Client: What is the target, and how does the starting design sit on it?

Consultant: The target is a DUF4384 domain-containing protein from an unclassified Bradyrhizobium, possibly just one domain.

Target: MRLFRPVGVVSFCLAVTASAVAWAQNANPASVTLRMMPEKSVDIGTKVSFRVSTKKAGYLLLLDVDADGKMSQIFPSPELLARSAGKDINFVKAGDELQVPTAAAKQQGFEYVITPPTGTATVVAILSERRVQILDLPDLPKKLQTQADAVTYLATWTSELRIPDSDSGKLLQNSWSFDVKQYSIQ

Starting design: MKDFLSKEEAKQLYRAILALGNDEDIAKILKKLSKKEFKQVYDFAKERSSKNANFILEKYKKIFKQ

The two are predicted to dock like this:
Amino acid sequence: MRLFRPVGVVSFCLAVTASAVAWAQNANPASVTLRMMPEKSVDIGTKVSFRVSTKKAGYLLLLDVDADGKMSQIFPSPELLARSAGKDINFVKAGDELQVPTAAAKQQGFEYVITPPTGTATVVAILSERRVQILDLPDLPKKLQTQADAVTYLATWTSELRIPDSDSGKLLQNSWSFDVKQYSIQ
Amino acid sequence: MKDFLSKEEAKQLYRAILALGNDEDIAKILKKLSKKEFKQVYDFAKERSSKNANFILEKYKKIFKQ
Repeated sequence: MRLFRPVGVVSFCLAVTASAVAWAQNANPASVTLRMMPEKSVDIGTKVSFRVSTKKAGYLLLLDVDADGKMSQIFPSPELLARSAGKDINFVKAGDELQVPTAAAKQQGFEYVITPPTGTATVVAILSERRVQILDLPDLPKKLQTQADAVTYLATWTSELRIPDSDSGKLLQNSWSFDVKQYSIQ
Repeated sequence: MKDFLSKEEAKQLYRAILALGNDEDIAKILKKLSKKEFKQVYDFAKERSSKNANFILEKYKKIFKQ
């Protein structure tokens, strides 16, 4: 009945809390590194790409948070998921470097183009230990104050998630890593 | 023991199921739910205004009818 929640005595709850604090304080950049090209400041209409390198194997997601706090998933995109029969479409190996859009996707006409609103936006790379292909998170606050604030928000949300085992259906704990880059639109 | 979910349990199951991102895996999990439990997850998804909620409503609503 309540198998989907972390359940425990005070010490179990404290261990979960301690892990979340360590994660937020360090932003866990050792496991995944994100670069946006071009970086820092871009005009509306600029075509951009992302490069992600990882130190651990896992399932990669990229999310964008616009200046109004609206979240969208850049990778894997809904279109990519719809075309794929494979479960591991966003799996990356330790030491891999991935460009989004890939060269093949660019050749097919896929591109990421900067759109309104102007202001500060955020791109987040997320590396999940277990297979995760879609995150349905609530929108982030309209204006993030720091990269650490963005990481703390995502860490808090992901710490509550359990990932179902596809065979048993049991909800299991998962490890997450983040890298966050803020950029200015206009 | 019970044939229903709390509101929080339905929310957590909805979030976890959508994270799978694959219809086959999602169907495996949904098939383990009772019809009552599935309706609770479905109703939670219907209250939301998101692309993923609409996905749940459209792809699996015929299961809910029974």

This helical, 66-residue minibinder has no reliable placement on the target. Every structure and binding effect here is computed; nothing has been made or measured.

Client: What does L13I/K32Y/S50D do, in helix 1, helix 2 and a loop?

Consultant: The old residues have no assignable partners. Computed binding stays level, and the mutant finds no settled position either, so the starting design remains the template.

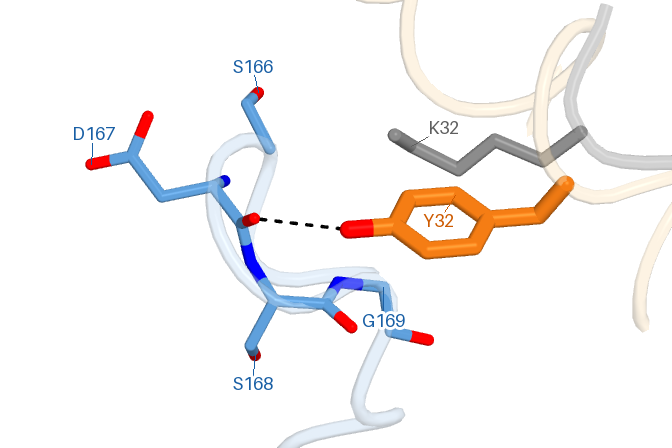
K32Y near target Ser166 to Gly169, with the old side chain gray, the new one orange and target residues blue. Throughout, dashed lines are the polar contacts of just the one model drawn; only those that persist from model to model count as bonds in the text.

Client: And L5F/A19L/K32E, in the opening loop and helices 1 and 2?

Consultant: Again there are no known contacts to lose. Predicted affinity falls, but without a dependable pose the cause is unclear.

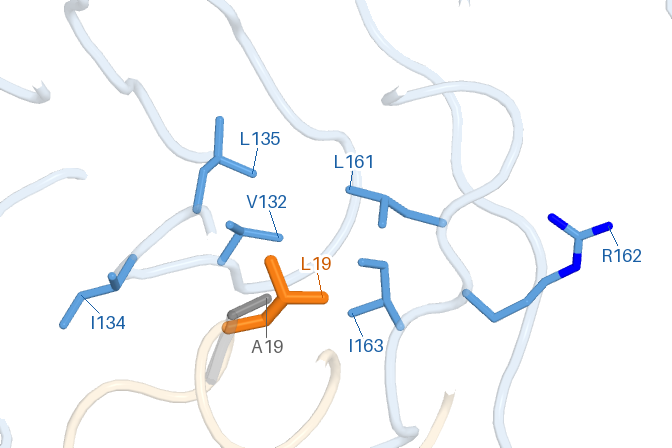
A19L near target Val132, Ile134 and Leu161.

Client: What about L18M alone, in helix 1?

Consultant: Leu18 has no established partner. Predicted affinity hardly moves. The flexible Met18 rests against target Asp136, apparently to little benefit, and is not kept.

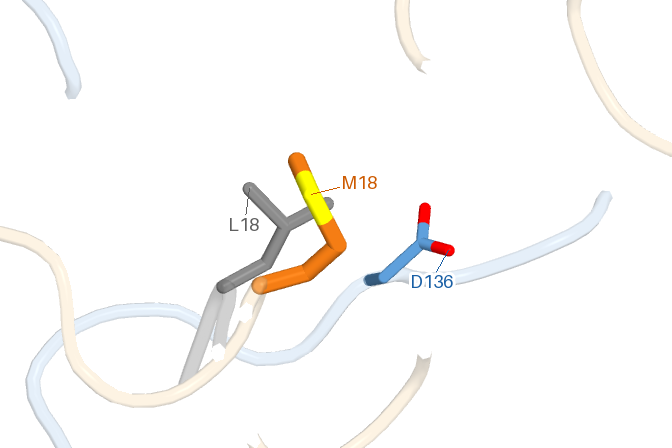
L18M beside target Asp136.

Client: Suppose it comes with other helix 1 edits, as L13E/A16L/L18M?

Consultant: None of the original residues has a defined contact. This mutant underperforms in silico and stays unplaced. Since L18M alone is neutral, the added edits probably contribute.

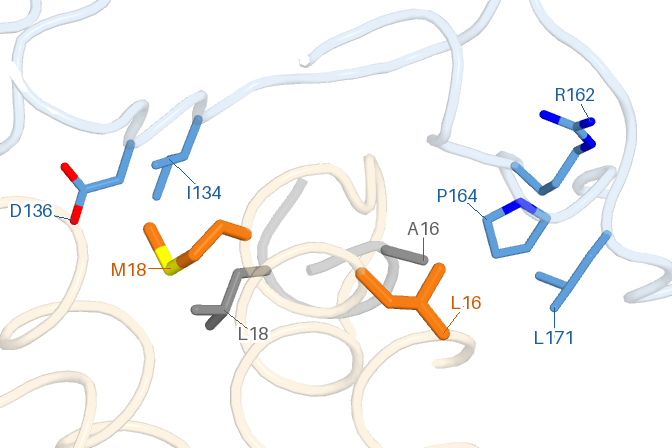
A16L/L18M near target Ile134, Asp136 and Pro164.

Client: How does A19N fare in that helix?

Consultant: Ala19's partners are unknown. Computed binding is about the same, and the polar amide brings no convincing pose.

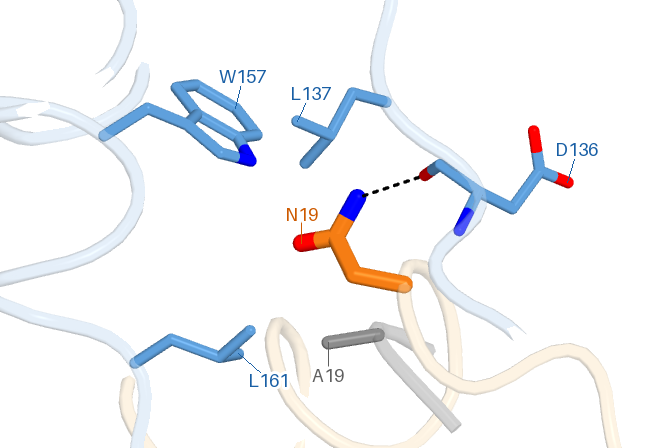
A19N near target Asp136, Trp157 and Leu161, with the old binder overlaid on the new pose.

Client: E9I/D25L/K32M makes charged positions in helices 1 and 2 hydrophobic. What follows?

Consultant: Those charges have no identifiable partners. The predicted effect is neutral, and the extra greasy surface leaves the placement uncertain.

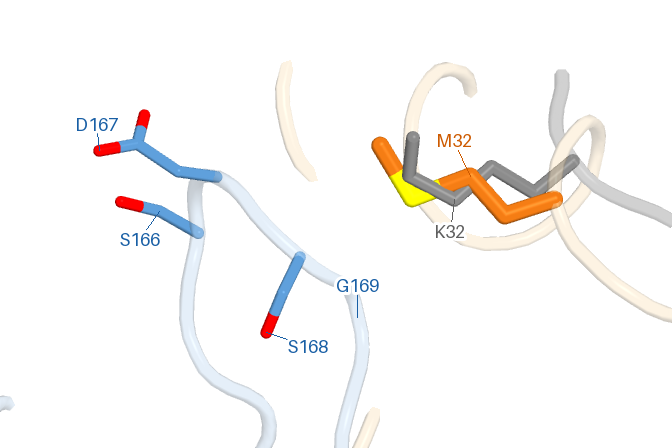
K32M near target Ser166 to Gly169.

Client: And K2F/R15L/R48H, in the opening loop and helices 1 and 3?

Consultant: These basic residues also lack assigned contacts. Predicted affinity is essentially unchanged, with no trustworthy pose, so the template stands.

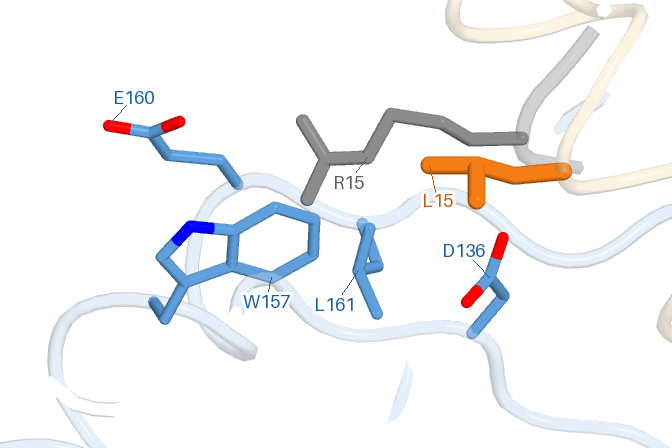
R15L near target Asp136, Trp157 and Leu161.

Client: What happens with I29Q, in helix 2?

Consultant: Ile29 has no defined contact. The mutant is a far better predicted binder and becomes the template. Gln29 packs against target Pro164 and hydrogen-bonds to the backbone of target Ser166. Isoleucine's side chain cannot make that bond, which plausibly helps settle the binder in place.

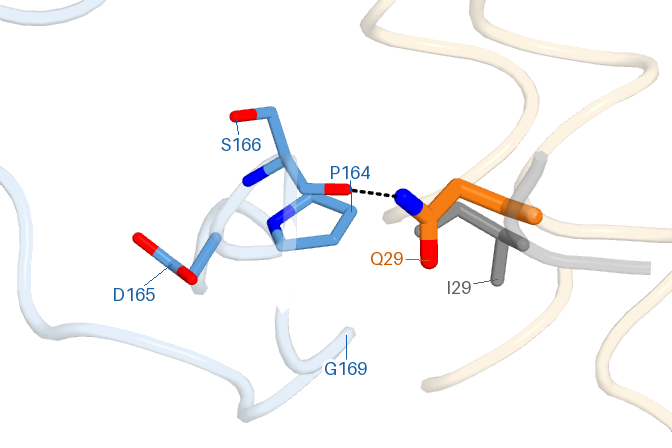
I29Q with target Pro164, Asp165 and Ser166.

Client: From there, what does Q12H/R15V/A16Y do to helix 1?

Consultant: Gln12 grazes target Glu160 and Leu171, and Ala16 rests on target Pro164. Arg15 lies against target Asp136, Trp157 and Leu161, hydrogen-bonding to Trp157's backbone. Computed binding goes down sharply. His12 bonds to target Glu160 and Tyr16 reaches target Leu171, but Val15 cannot make arginine's bond. The pose shifts, breaking binder Ala19's backbone bond to target Ile134. The missing bond or tyrosine's bulk may be responsible.

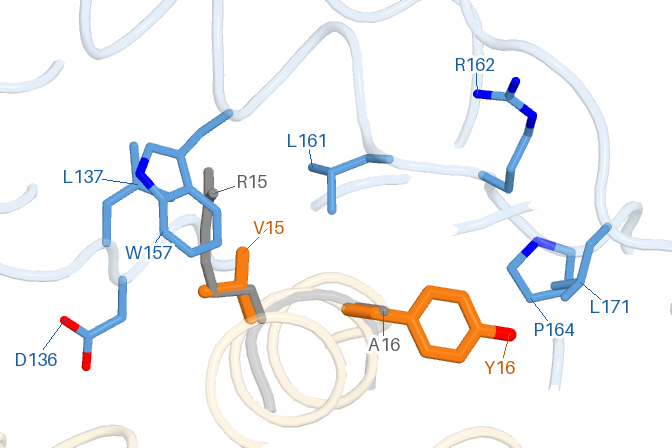
R15V/A16Y near target Trp157, Leu161 and Pro164, with the old binder overlaid on the new pose.

Client: What about A16I/L20K/K32I?

Consultant: Ala16 and Leu20, in helix 1, both touch target Pro164, and Leu20's backbone bonds to target Arg131. Lys32 hydrogen-bonds to target Asp167's backbone and lies along Ser168 and Gly169. Predicted affinity falls steeply, and no reliable pose survives. Crowding, a charge beside the proline or the loss of lysine's bond could each contribute.

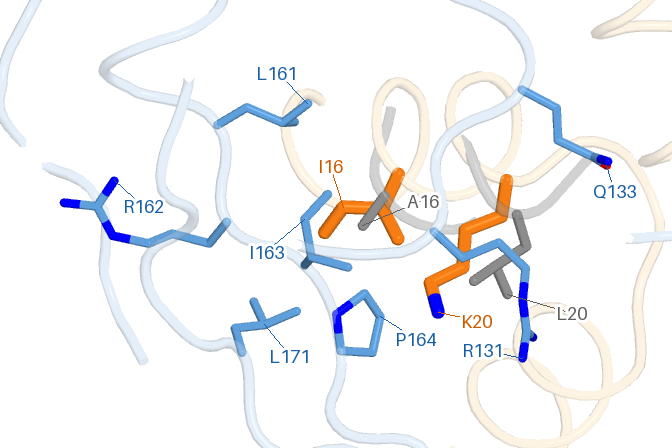
A16I/L20K near target Arg131 and Pro164.

Client: And L20V/N22E/K32L?

Consultant: Leu20 and Lys32 have those same contacts. Asn22, in the loop after helix 1, touches target Lys87 and hydrogen-bonds with target Ala85 and Gln133. The predicted effect is strongly negative. In a shifted pose, Val20 still meets target Pro164, while Leu32 holds nothing steadily. Glu22 pairs with target Arg131 but approaches the like-charged target Asp88, and binder Asp25 loses its salt bridge to target Lys87. The new pairing seems insufficient compensation.

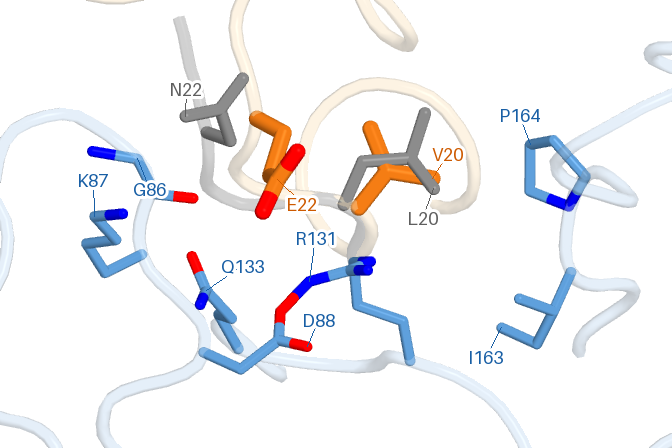
L20V/N22E near target Lys87, Asp88, Arg131 and Pro164.

Client: How does A16S/A19I/K32Y compare?

Consultant: Besides Ala16 and Lys32, it replaces Ala19, which touches target Val132 and bonds backbone to backbone with target Gln133 and Ile134. It is a much poorer predicted binder, with no dependable placement. Branched isoleucine may obstruct that close approach, though the edits cannot be separated.

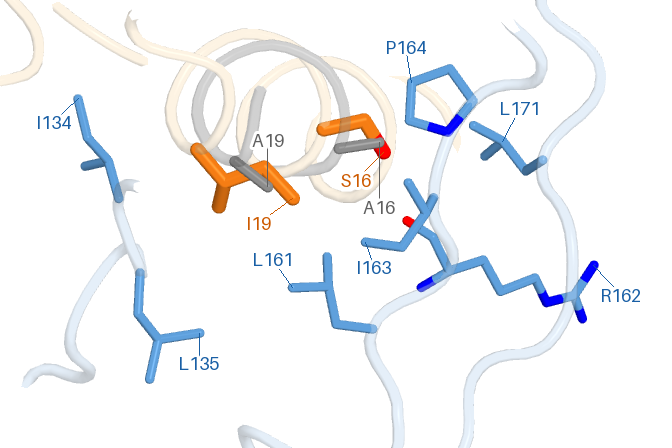
A16S/A19I near target Ile134, Leu161 and Pro164, with the mutant overlaid on the earlier pose.

Client: What comes of Q12E/L13Y/I56L?

Consultant: Gln12 and Leu13 only brush target Leu171, with Gln12 also near target Glu160. Ile56, in helix 4, has no lasting contact. The mutant outperforms in silico and becomes the template. Glu12 forms a salt bridge with target Arg162, Tyr13 packs against target Leu171, and Leu56 stays uninvolved. Complementary charge and fuller packing probably outweigh the contacts that binder Leu18 and Ala19 lose.

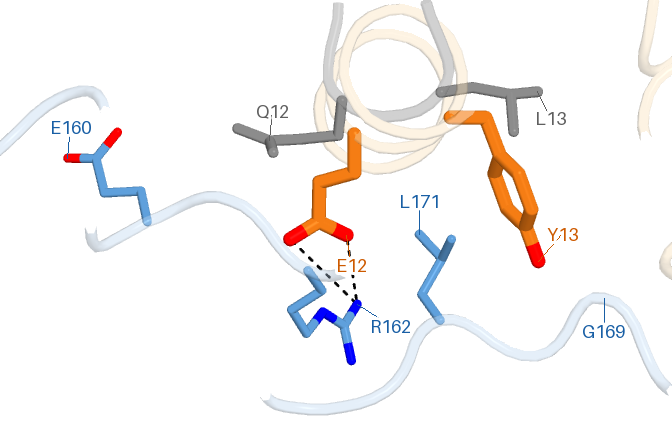
Q12E/L13Y with target Arg162 and Leu171.

Client: And Y14H/R15M/K32S on that template?

Consultant: Tyr14, in helix 1, leans on target Asp136, while Arg15 and Lys32 hold the backbones of target Trp157 and Asp167. Computed binding goes down. His14 hydrogen-bonds to target Asp136 and Met15 packs broadly, including on target Trp157 and Leu161, but Ser32 only skims target Arg2 as the pose shifts. Packing apparently cannot replace what the long basic side chains provide.

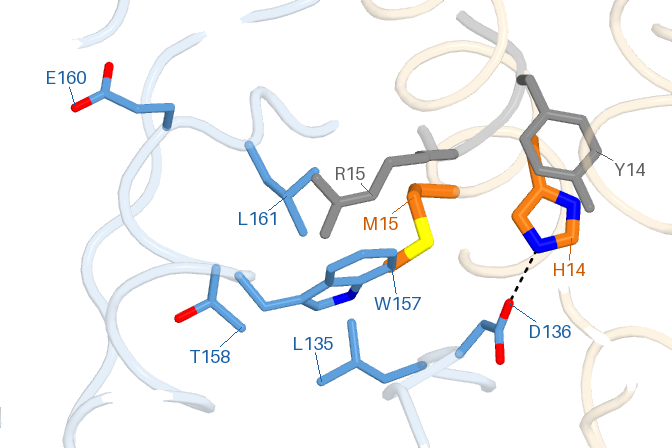
Y14H/R15M near target Asp136, Trp157 and Leu161.

Client: What does E12Q/R15Q/Q29I give?

Consultant: Glu12 pairs with target Arg162, Arg15 bonds to target Trp157, and Gln29 bonds to the backbone of target Asp165 and Ser166. Predicted affinity falls a long way. Gln12 trades the salt bridge for bonds to the target backbone, Gln15 retains only packing, and Ile29 merely touches target Gly169. Given I29Q's effect alone, reversing it probably explains part of the drop.

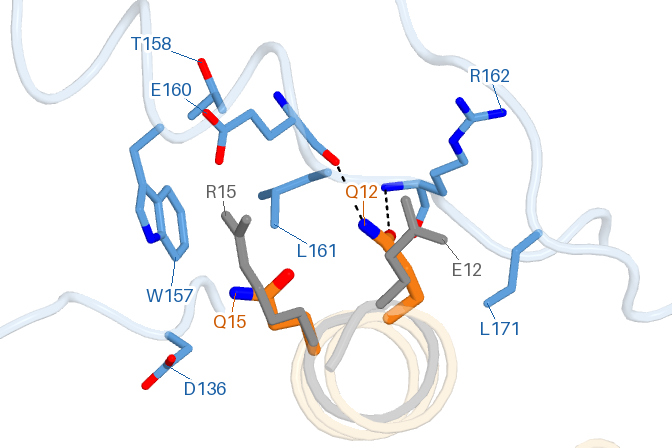
E12Q/R15Q near target Trp157, Glu160 and Arg162.

Client: And A19P/R48V/K51E?

Consultant: Ala19 makes its backbone bonds, Arg48 touches target Trp157, and Lys51, in helix 4, has no regular partner. The mutant underperforms heavily in silico. Pro19 keeps those bonds and touches target Leu137, Val48 meets target Asp139, and Glu51 stays free. However, binder Tyr14 leaves target Asp136 and binder Arg15 loses its bond to target Trp157, perhaps because proline distorts helix 1.

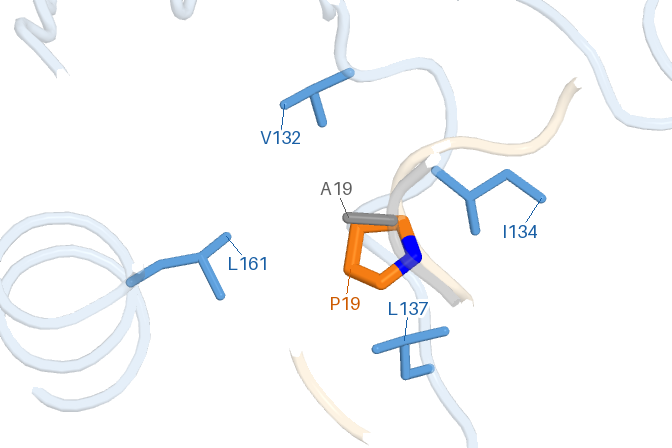
A19P near target Val132, Ile134 and Leu137.

Client: What about E37Q/S49G/Y60M, in helix 3, the following loop and helix 4?

Consultant: None of these residues touches the target consistently. Computed binding goes up, making this the template. The replacements make no steady contact either. Elsewhere, binder Glu12 gains packing on target Leu171 and binder Leu18 on target Ile134 and Asp136, while binder Arg48 leaves target Trp157. The effect may be indirect; the contacts don't reveal its cause.

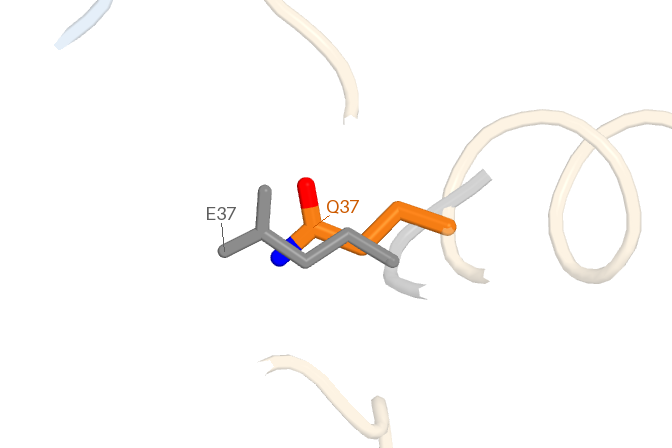
E37Q, with no target residue close enough to be drawn.

Client: How does A19V/E24D/K28N fare?

Consultant: Ala19 bonds to the target backbone. In helix 2, Glu24 pairs with target Lys87, and Lys28 bonds to target Ser166 and pairs with target Asp167. The predicted effect is negative. Val19 keeps the backbone bonds and adds hydrophobic packing, but Asp24 loses its partner and Asn28 retains only a bond to target Ser166's backbone. The lost salt bridges are a likely cost: aspartate is shorter, and asparagine uncharged.

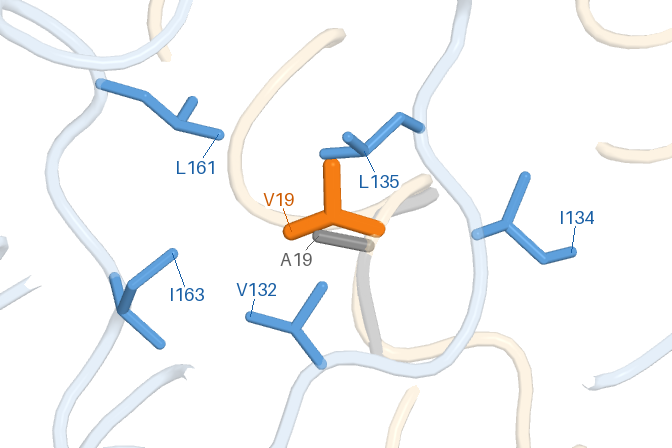
A19V among target Val132, Ile134, Leu135 and Leu161.

Client: Which design comes out best overall?

Consultant: The one carrying Q12E/L13Y/I29Q/E37Q/S49G/I56L/Y60M, a far better predicted binder than the start, with a confidently modelled interface.

Final design: MKDFLSKEEAKEYYRAILALGNDEDIAKQLKKLSKKQFKQVYDFAKERGSKNANFLLEKMKKIFKQ

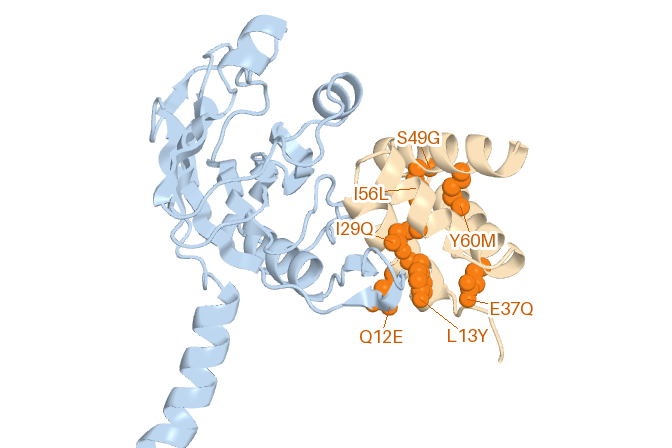
The final complex, with the target pale blue, the binder pale orange and side chains that differ from the start as orange spheres.

Client: So what does this target want from a binder?

Consultant: The predictions favor an interface carried by helices 1 and 2. The clearest preference is glutamine at binder position 29, packing on target Pro164 and bonding to the backbone beyond it.

Other preferences rest on combined edits. Long basic side chains suit binder positions 15, 28 and 32, reaching target Trp157, Ser166 and Asp167. Acids suit positions 12, 24 and 25, facing target Arg162, Lys87 and Arg131. Binder Tyr13 covers target Leu171, binder Tyr14 and Arg48 engage target Asp136, and binder Leu18 and Phe55 pack on target Ile134. Alanine suits positions 16 and 19, and leucine position 20, where helix 1 approaches target Pro164 and the backbone of Gln133 and Ile134.

The predictions weigh against bulk at binder positions 16 and 19, proline in helix 1, an acid at 22 near target Asp88, and trading hydrogen bonds or salt bridges for packing alone.